# Tuning a nanobody against a DUF465 domain-containing protein

The target is a DUF465 domain-containing protein from unclassified Deltaproteobacteria.

Target sequence: MEQRDLELIEKYGKDDLKLRKLYDEHLDLERQLESYFEKSYLTPQDQLERARLKKMKLKGRDEIEIILSKYRKVEGCRSITPAKQNDRL

Starting nanobody, numbered sequentially along the chain: QVQLVESGGGLVQAGGSLRLSCAASGASIGIFTMTWFRQAPGKEREFVAAVSFGGSDITYLPSVKGRFTISRDNAKNTVYLQMSSLKPEDTAVYYCGGSRGFLSDSASGYDYWGQGTQVTVSS

A model of the two together, with the target as the first chain:
């Protein structure tokens, strides 16, 4: 995730319980996947579980992105200040 | 393989000041909630201060608020605890902690810990 995304998650995740839950789940999936990354050998069952966790992580990431896209629009509206354009170019 | 290493502890007279440093490696602290806890002999680890992963939430133990300041320098990948008006009650091993999660005042909310640095305040 990019720094801008993390700032939005922090700002809006305090009150948006869905966003907060999705972020917490994303972190939990990353922790689980790290345990497989450190192994020198993965059993066939380990490989299946890692693949399942990767799919869940991607799905969760997509759900977060949908929510953040809505907050980016809100931020754009709030940050749209009438800027005086100069014609001296 | 995130690693946290504290430094800057030592012996200081009551009323004095110290700055603790927590150097991070293996990840950027810019995506982390960073915290300081302390532990005096025979006591449980106590929350001191934290700064959230987005930088907008900074929380202090009430007894240190106004005397201690947590800060981070993302360019140096380092978190600081500036301590002033130190009291004998502040004597403890100070631990730097981190996680990618939301700010917590519980030690169980953090994934990474340093080895600690001793702070001793004499009267």
């Amino acid at each position: 995730m990019e720094q801008r995304d993390l700032e939005l998650i922090e700002k809006y995740g305090k009150d948006d319980l869905k966003l907060r839950k999705l972020y917490d789940e994303h972190l939990d999936l990353e922790r689980q996947l790290e345990s497989y990354f450190e192994k020198s050998y993965l059993t066939p069952q380990d490989q299946l579980e890692r693949a399942r966790l990767k799919k869940m992580k991607l799905k969760g990431r997509d759900e977060i992105e949908i929510i953040l896209s809505k907050y980016r629009k809100v931020e754009g509206c709030r940050s749209i200040t009438p800027a005086k354009q100069n014609d001296r170019l | 393989q995130v690693q946290l290493v504290e430094s800057g502890g030592g012996l200081v007279q009551a009323g004095g000041s110290l700055r603790l440093s927590c150097a991070a490696s293996g990840a950027s602290i810019g995506i982390f909630t960073m915290t300081w806890f302390r532990q005096a002999p025979g006591k449980e680890r106590e929350f001191v201060a934290a700064v959230s992963f987005g930088g907008s939430d900074i929380t202090y133990l009430p007894s240190v608020k106004g005397r201690f300041t947590i800060s981070r320098d993302n360019a140096k990948n380092t978190v600081y605890l500036q301590m002033s008006s130190l009291k004998p009650e502040d004597t403890a091993v100070y631990y730097c902690g981190g996680s990618r999660g939301f700010l917590s005042d519980s030690a169980s909310g953090y994934d990474y810990w340093g080895q600690g640095t001793q702070v001793t305040v004499s009267s």

All structures and binding effects described here are computed, not measured.

## 1. Gly30 to Pro

Gly30, in the binder's CDR1, only grazes target Gln3. Does changing it to Pro leave binding increased, decreased or unchanged?

Prediction: Decreased. The variant has no reliable bound model, so contacts cannot explain the loss, though proline may restrict the loop unfavorably. The starting design remains the parent sequence.

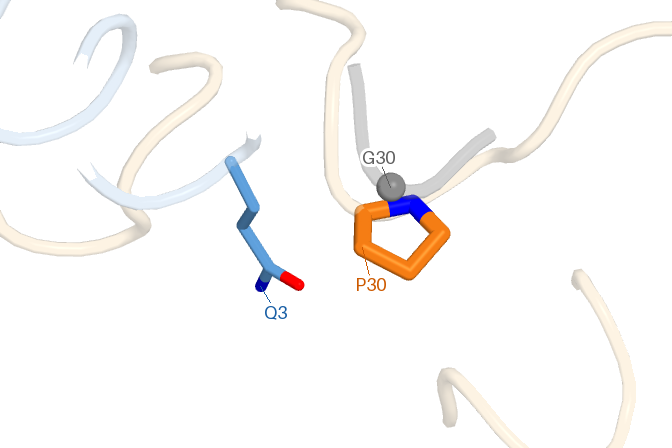
Gly30 to Pro near target Gln3, with the old residue gray, the new one orange and the target blue. Throughout, dashed lines are the polar contacts of just the one model drawn; the text counts only contacts that most of the models share.

## 2. Gly55 to Ser and Asp111 to Glu

The backbone of CDR2 Gly55 hydrogen-bonds to target Glu10, and CDR3 Asp111 forms a salt bridge with target Arg31. How does binding shift, if at all, with Ser and Glu in their places?

Prediction: It hardly shifts. Both interactions persist, probably because one needs only backbone and the other still has its carboxylate. Neither substitution is kept.

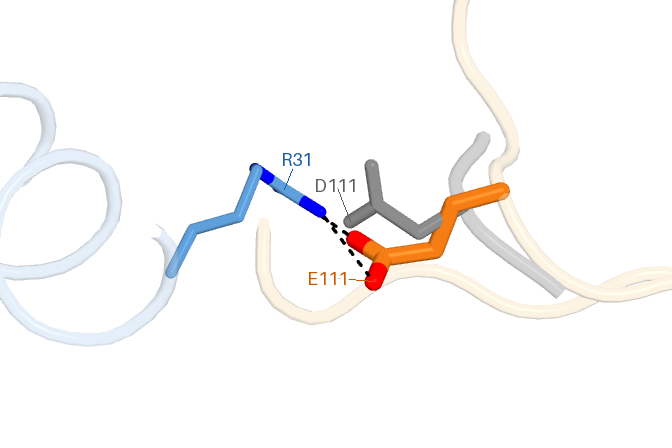
Asp111 to Glu beside target Arg31.

## 3. Phe102 to Glu

Phe102, in CDR3, rests against target Ile9, Gly13, Arg20 and Tyr23. What effect does Glu here have on affinity?

Prediction: Affinity decreases sharply, and Phe stays. No dependable pose emerges. A carboxylate is costly to strip of water and likely makes a poor replacement for a ring covering nonpolar surface.

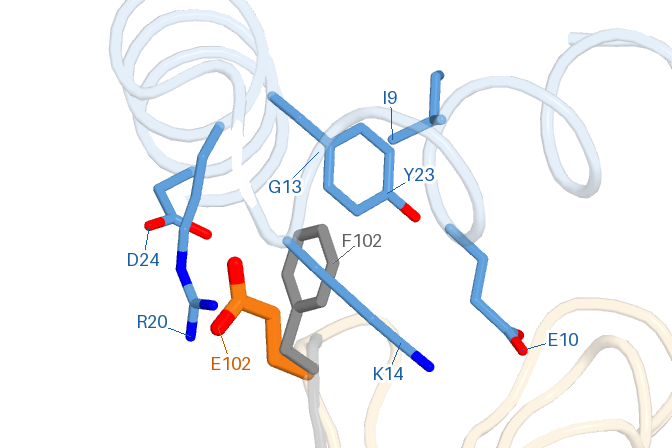
Phe102 to Glu, overlaid on the parent pose, among target Ile9, Gly13, Arg20 and Tyr23.

## 4. Gly54 to Arg

Gly54, in CDR2, makes a backbone hydrogen bond to target Glu10. What is the expected binding outcome of changing it to Arg?

Prediction: Probably improved binding, and Arg54 enters the parent sequence. It keeps the backbone bond, lies along target Gln3, Leu6, Glu7 and Glu10, and forms a salt bridge with Glu7. Binder Phe53 also gains a backbone bond to target Glu10. The long, positive side chain seems to suit this acidic helix face, adding both packing and charge pairing.

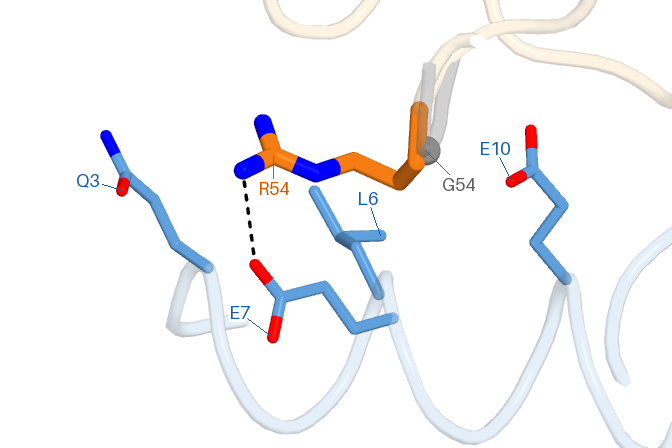
Gly54 to Arg with target Gln3, Leu6, Glu7 and Glu10.

## 5. Phe53 to Tyr

Besides its backbone bond, CDR2 Phe53 nestles among target Leu6, Ile9, Glu10 and Tyr23. Would you class binding with Tyr here as increased, decreased or unchanged?

Prediction: Greatly decreased, so Phe is retained. The variant cannot be placed on the target with confidence. Tyrosine adds only a hydroxyl, which suggests that the site lacks room or a polar partner at the ring's tip.

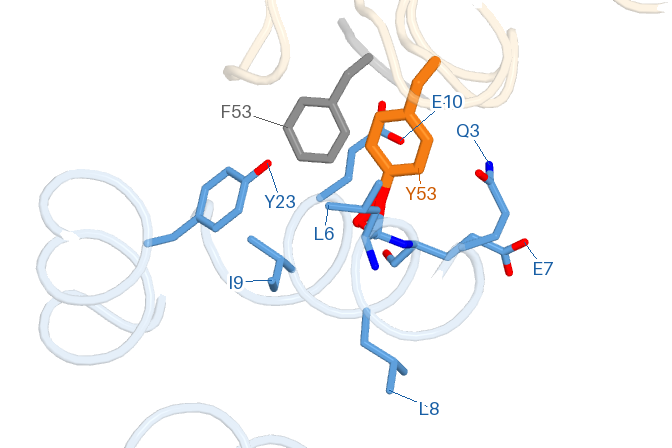
Phe53 to Tyr among target Leu6, Ile9, Glu10 and Tyr23.

## 6. Arg54 to Leu and Phe102 to Leu

Binder Arg54 pairs with target Glu7, while binder Phe102 covers target Ile9, Gly13, Arg20 and Tyr23. Which way, if any, does binding move when both become Leu?

Prediction: It moves downward, and the parent sequence stands. Leu54 loses the salt bridge and the contact with target Gln3, whereas Leu102 touches the same four residues as before. Binder Ile31 also leaves target Leu6, and binder Phe53 leaves target Ile9. The missing charge may matter, but either substitution could be responsible.

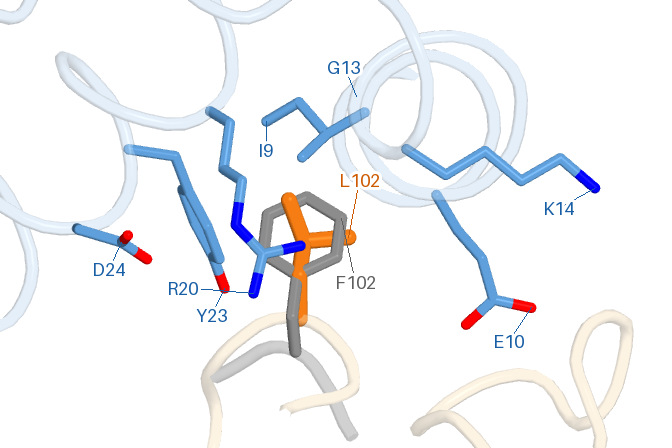
Phe102 to Leu among target Ile9, Gly13, Arg20 and Tyr23.

## 7. Phe102 to Val

The ring of binder Phe102 spans from target Ile9 to Tyr23. How does affinity respond to Val in its place?

Prediction: Affinity falls steeply, and Val is dropped. The model finds no convincing pose. Valine is hydrophobic, but it is probably too short, and branches too near the backbone, to fill this space.

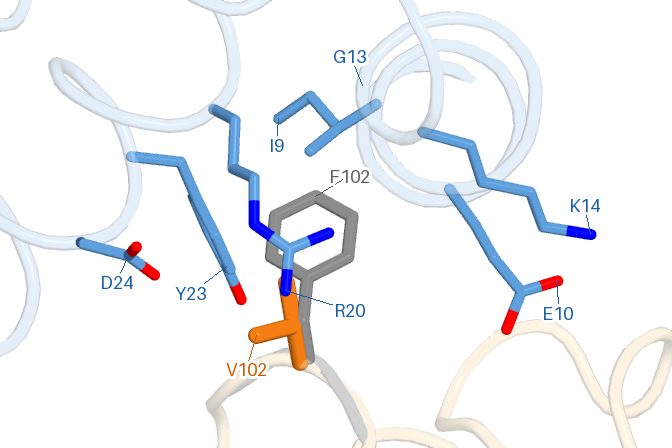
Phe102 to Val, overlaid on the parent pose, with target Ile9, Gly13, Arg20 and Tyr23.

## 8. Ser99 to Thr and Gly101 to Arg

In CDR3, Ser99 has no lasting target contact, and Gly101 just brushes target Tyr23 and Leu27. What should we expect from Thr99 and Arg101 together?

Prediction: Probably stronger binding, and both are carried forward. Thr99 still makes no steady contact. Arg101 forms salt bridges with target Asp24 and Asp28 and leans on Leu27, though it approaches the target's positive Arg31. Binder Phe102 adds contacts with target Glu10 and Lys14, while binder Phe53 loses target Ile9. The salt bridges are a plausible cause, but this variant alone cannot separate the substitutions.

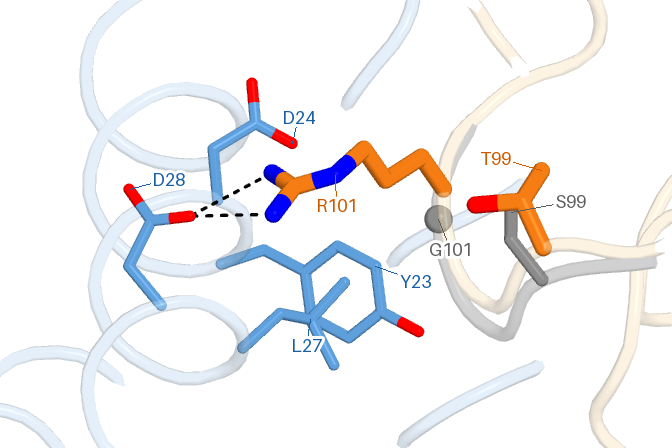
Gly101 to Arg and Ser99 to Thr, with target Tyr23, Asp24, Leu27 and Asp28.

## 9. Arg101 to Gly

Binder Arg101 now bridges target Asp24 and Asp28. If it returns to Gly while Thr99 stays, is binding increased, decreased or unchanged?

Prediction: Decreased, so Arg101 remains. The salt bridges vanish, as do the contacts of binder Phe102 with target Glu10 and Lys14. This isolates a contribution from the arginine, whose attraction to the two acids apparently outweighs any repulsion from target Arg31.

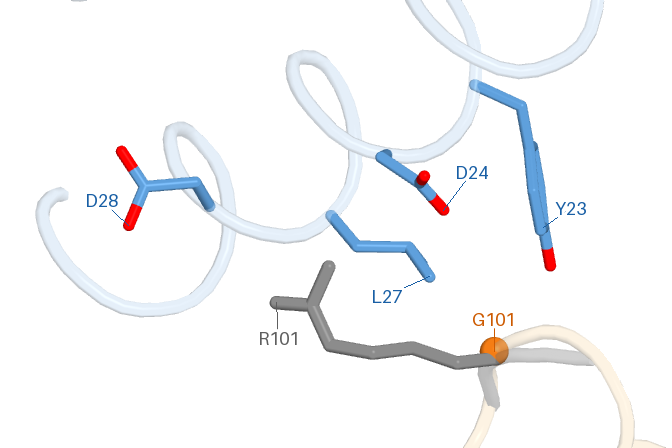
Arg101 to Gly opposite target Tyr23, Asp24, Leu27 and Asp28.

## 10. Gly55 to Ser

Binder Gly55 holds target Glu10 through its backbone. Does binding shift when Ser here is the only substitution?

Prediction: It stays about level, and Gly is kept. The backbone bond survives, and binder Asp57 now touches target Lys14 without evident benefit. The main chain seems to do the work at position 55.

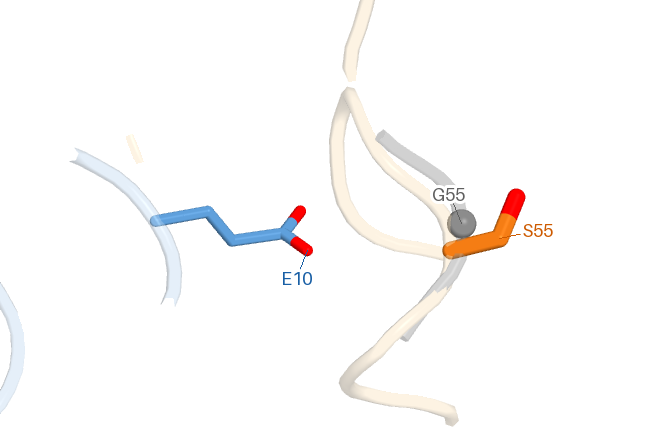
Gly55 to Ser beside target Glu10.

## 11. Leu103 to Ile

Leu103, in CDR3, has no consistent contact with the target. What does its isomer Ile do to affinity?

Prediction: Affinity increases, and Ile103 joins the parent sequence. It only skims target Arg20, while binder Phe53 regains target Ile9. These contacts do not fully explain the gain, which may arise indirectly from the shape of the loop.

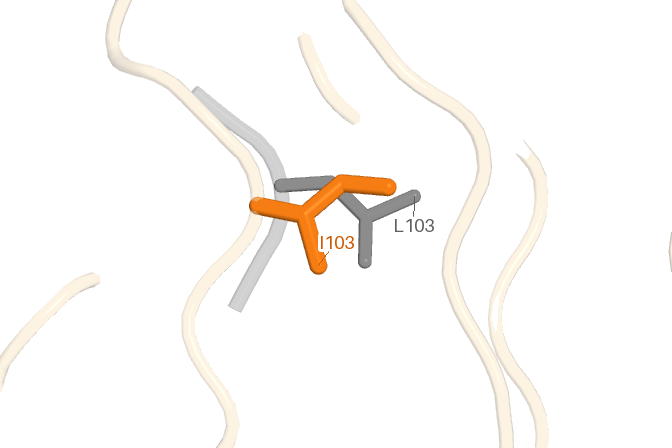
Leu103 to Ile, with no target residue near enough to draw.

## 12. Phe53 to His

Binder Phe53 again sits against target Leu6, Ile9, Glu10 and Tyr23. What is the likely binding outcome with His?

Prediction: Probably much weaker binding, so His is discarded. It makes only glancing contact with target Glu10 and Tyr23. Binder Arg54 loses target Leu6, and binder Phe102 loses target Glu10 and Lys14. A smaller, more polar ring appears unable to anchor this patch, loosening both loops.

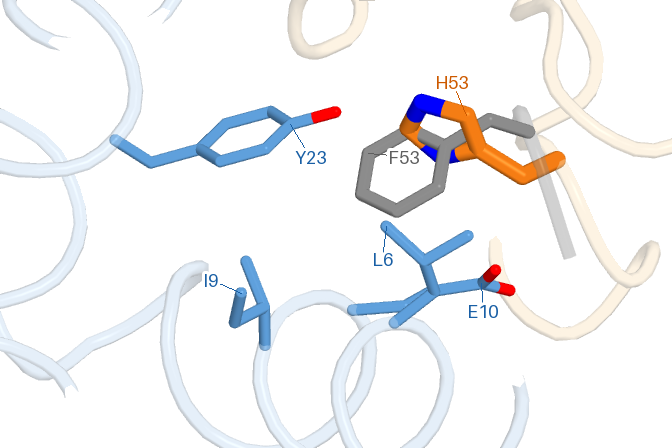
Phe53 to His among target Leu6, Ile9, Glu10 and Tyr23.

## 13. Arg100 to Trp and Phe102 to Asp

CDR3 Arg100 bonds through its backbone to target Tyr23, lies on Leu27 and forms a salt bridge with Glu30. Binder Phe102 contacts target Ile9, Glu10, Gly13, Lys14, Arg20 and Tyr23. With Trp100 and Asp102, is binding increased, decreased or unchanged?

Prediction: Greatly decreased, and neither is adopted. There is no trustworthy pose to inspect. Trp cannot form the salt bridge, and Asp puts charge where a nonpolar ring sat, so either or both may be to blame.

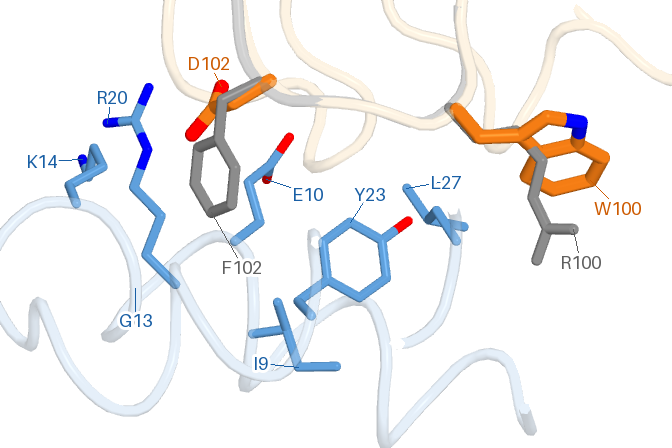
Arg100 to Trp and Phe102 to Asp, overlaid on the parent pose, with target Ile9, Arg20, Tyr23 and Leu27.

## 14. Arg100 to Asn

Binder Arg100 engages target Tyr23, Leu27 and Glu30. How, if at all, does binding shift with Asn?

Prediction: It shifts far downward, and Arg100 stays. Asn only lightly meets target Tyr23 and Leu27, and the salt bridge is gone. The pose moves, and binder Arg101 loses a hydrogen bond to the backbone of target Asp24. This position probably needs both reach and positive charge.

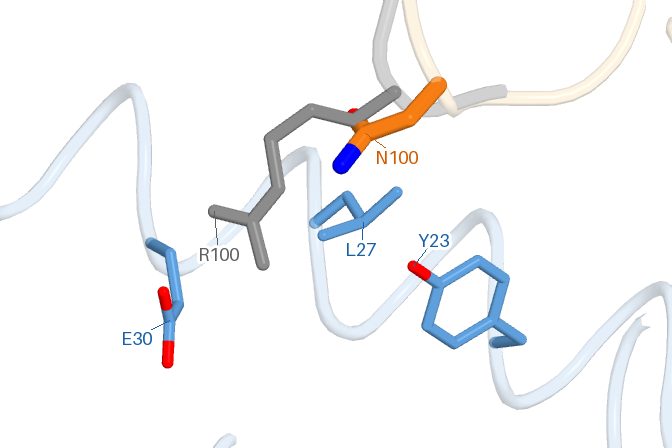
Arg100 to Asn with target Tyr23, Leu27 and Glu30.

## 15. Phe53 to Leu

Binder Phe53 fills the space between target Leu6, Ile9, Glu10 and Tyr23. How would you judge the effect of Leu on affinity?

Prediction: Affinity drops substantially, leaving the parent sequence in place. Leu53 keeps the backbone bond but none of the packing. Binder Gly55 and Ser56 lose their backbone bonds to target Glu10, and binder Arg54 loses target Gln3. Hydrophobicity alone seems insufficient to seat CDR2.

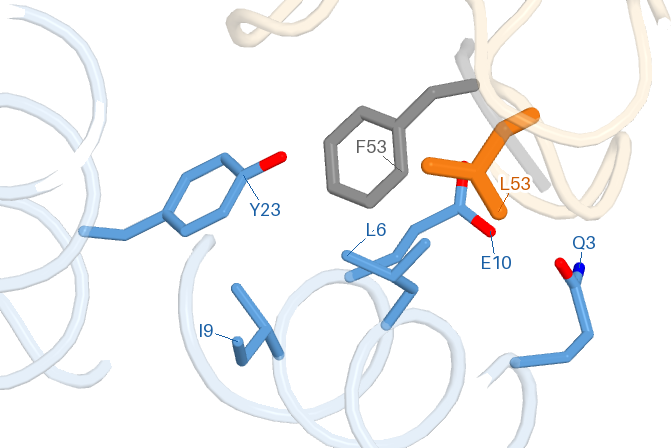
Phe53 to Leu with target Gln3, Leu6, Ile9, Glu10 and Tyr23.

## 16. Phe53 to Met

Binder Phe53 presents a ring to target Leu6, Ile9, Glu10 and Tyr23. What outcome do you expect from the flexible chain of Met?

Prediction: Probably greatly diminished binding, and Met is set aside. Again only the backbone bond remains at position 53, and binder Phe102 loses target Lys14. Together with Tyr, His and Leu, this points to a need for a flat, nonpolar ring of phenylalanine's size.

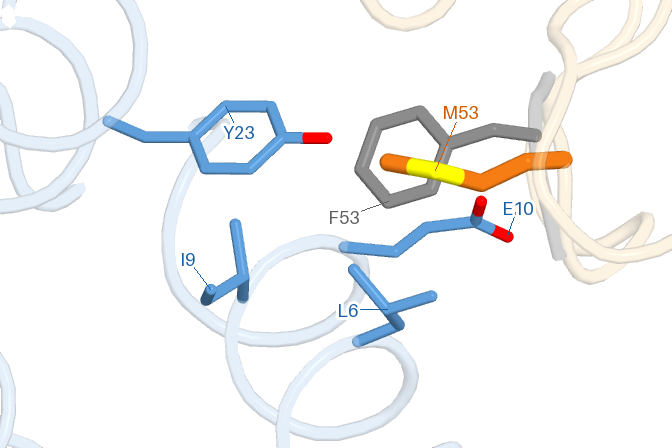
Phe53 to Met among target Leu6, Ile9, Glu10 and Tyr23.

## 17. Ser56 to Asp and Ile103 to Val

CDR2 Ser56 hydrogen-bonds to target Glu10 through both backbone and hydroxyl, and binder Ile103 grazes target Arg20. Do Asp56 and Val103 leave binding increased, decreased or unchanged?

Prediction: Strongly decreased, and both are rejected. Asp56 keeps the backbone bond but replaces the hydroxyl bond with a negative charge beside target Glu10. Val103 still grazes target Arg20. Binder Phe53 loses target Ile9, and binder Arg101 is no longer near target Arg31. Repulsion between the acids is the likeliest cause, though Val may contribute.

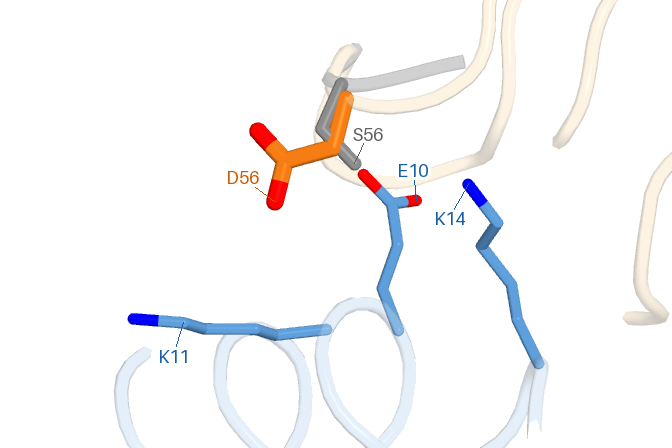
Ser56 to Asp near target Glu10, Lys11 and Lys14.

## 18. Phe102 to Ile

Binder Phe102 lies against target Ile9, Glu10, Gly13, Lys14, Arg20 and Tyr23. What happens to affinity with Ile?

Prediction: Affinity decreases steeply, so Phe stays. As with Val, no reliable pose appears. Leu kept the contacts in an earlier double variant, which hints that branching next to the backbone fits especially poorly here.

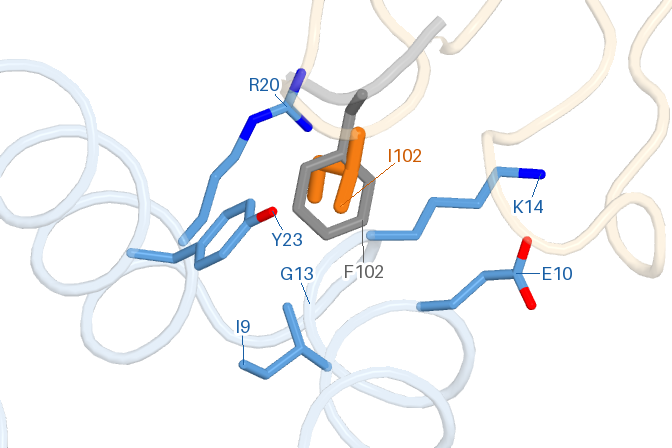
Phe102 to Ile among target Ile9, Gly13, Arg20 and Tyr23.

## What the target wants from a binder

The best design is variant 11, which carries Gly54 to Arg, Ser99 to Thr, Gly101 to Arg and Leu103 to Ile. It is predicted to bind far better than the starting nanobody, with a confidently modelled interface.

Final sequence: QVQLVESGGGLVQAGGSLRLSCAASGASIGIFTMTWFRQAPGKEREFVAAVSFRGSDITYLPSVKGRFTISRDNAKNTVYLQMSSLKPEDTAVYYCGGTRRFISDSASGYDYWGQGTQVTVSS

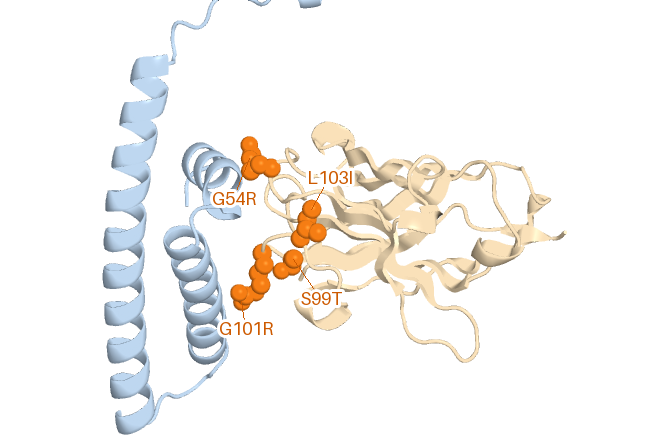
The final complex, with the target pale blue, the binder pale orange and the side chains that differ from the start as orange spheres.

The predictions favor two phenylalanine anchors on the target's helices: binder Phe53 against target Leu6, Ile9 and Tyr23, and binder Phe102 against target Ile9, Gly13, Arg20 and Tyr23. They also favor surrounding target Glu10 with hydrogen bonds from binder Ser52, Ser56 and the CDR2 backbone.

Around this core, they favor long, positive side chains facing the target's acids: binder Arg54 at Glu7, Arg100 at Glu30, and Arg101 at Asp24 and Asp28. Either Asp or Glu at binder position 111 pairs with target Arg31. Gly or Ser serves at 55, and Ile is preferred to Leu at 103 for unclear reasons.

On the binder, the predictions argue against replacing either phenylalanine, even conservatively, removing those arginines, introducing proline at position 30 and, probably, placing an acid at 56 beside target Glu10.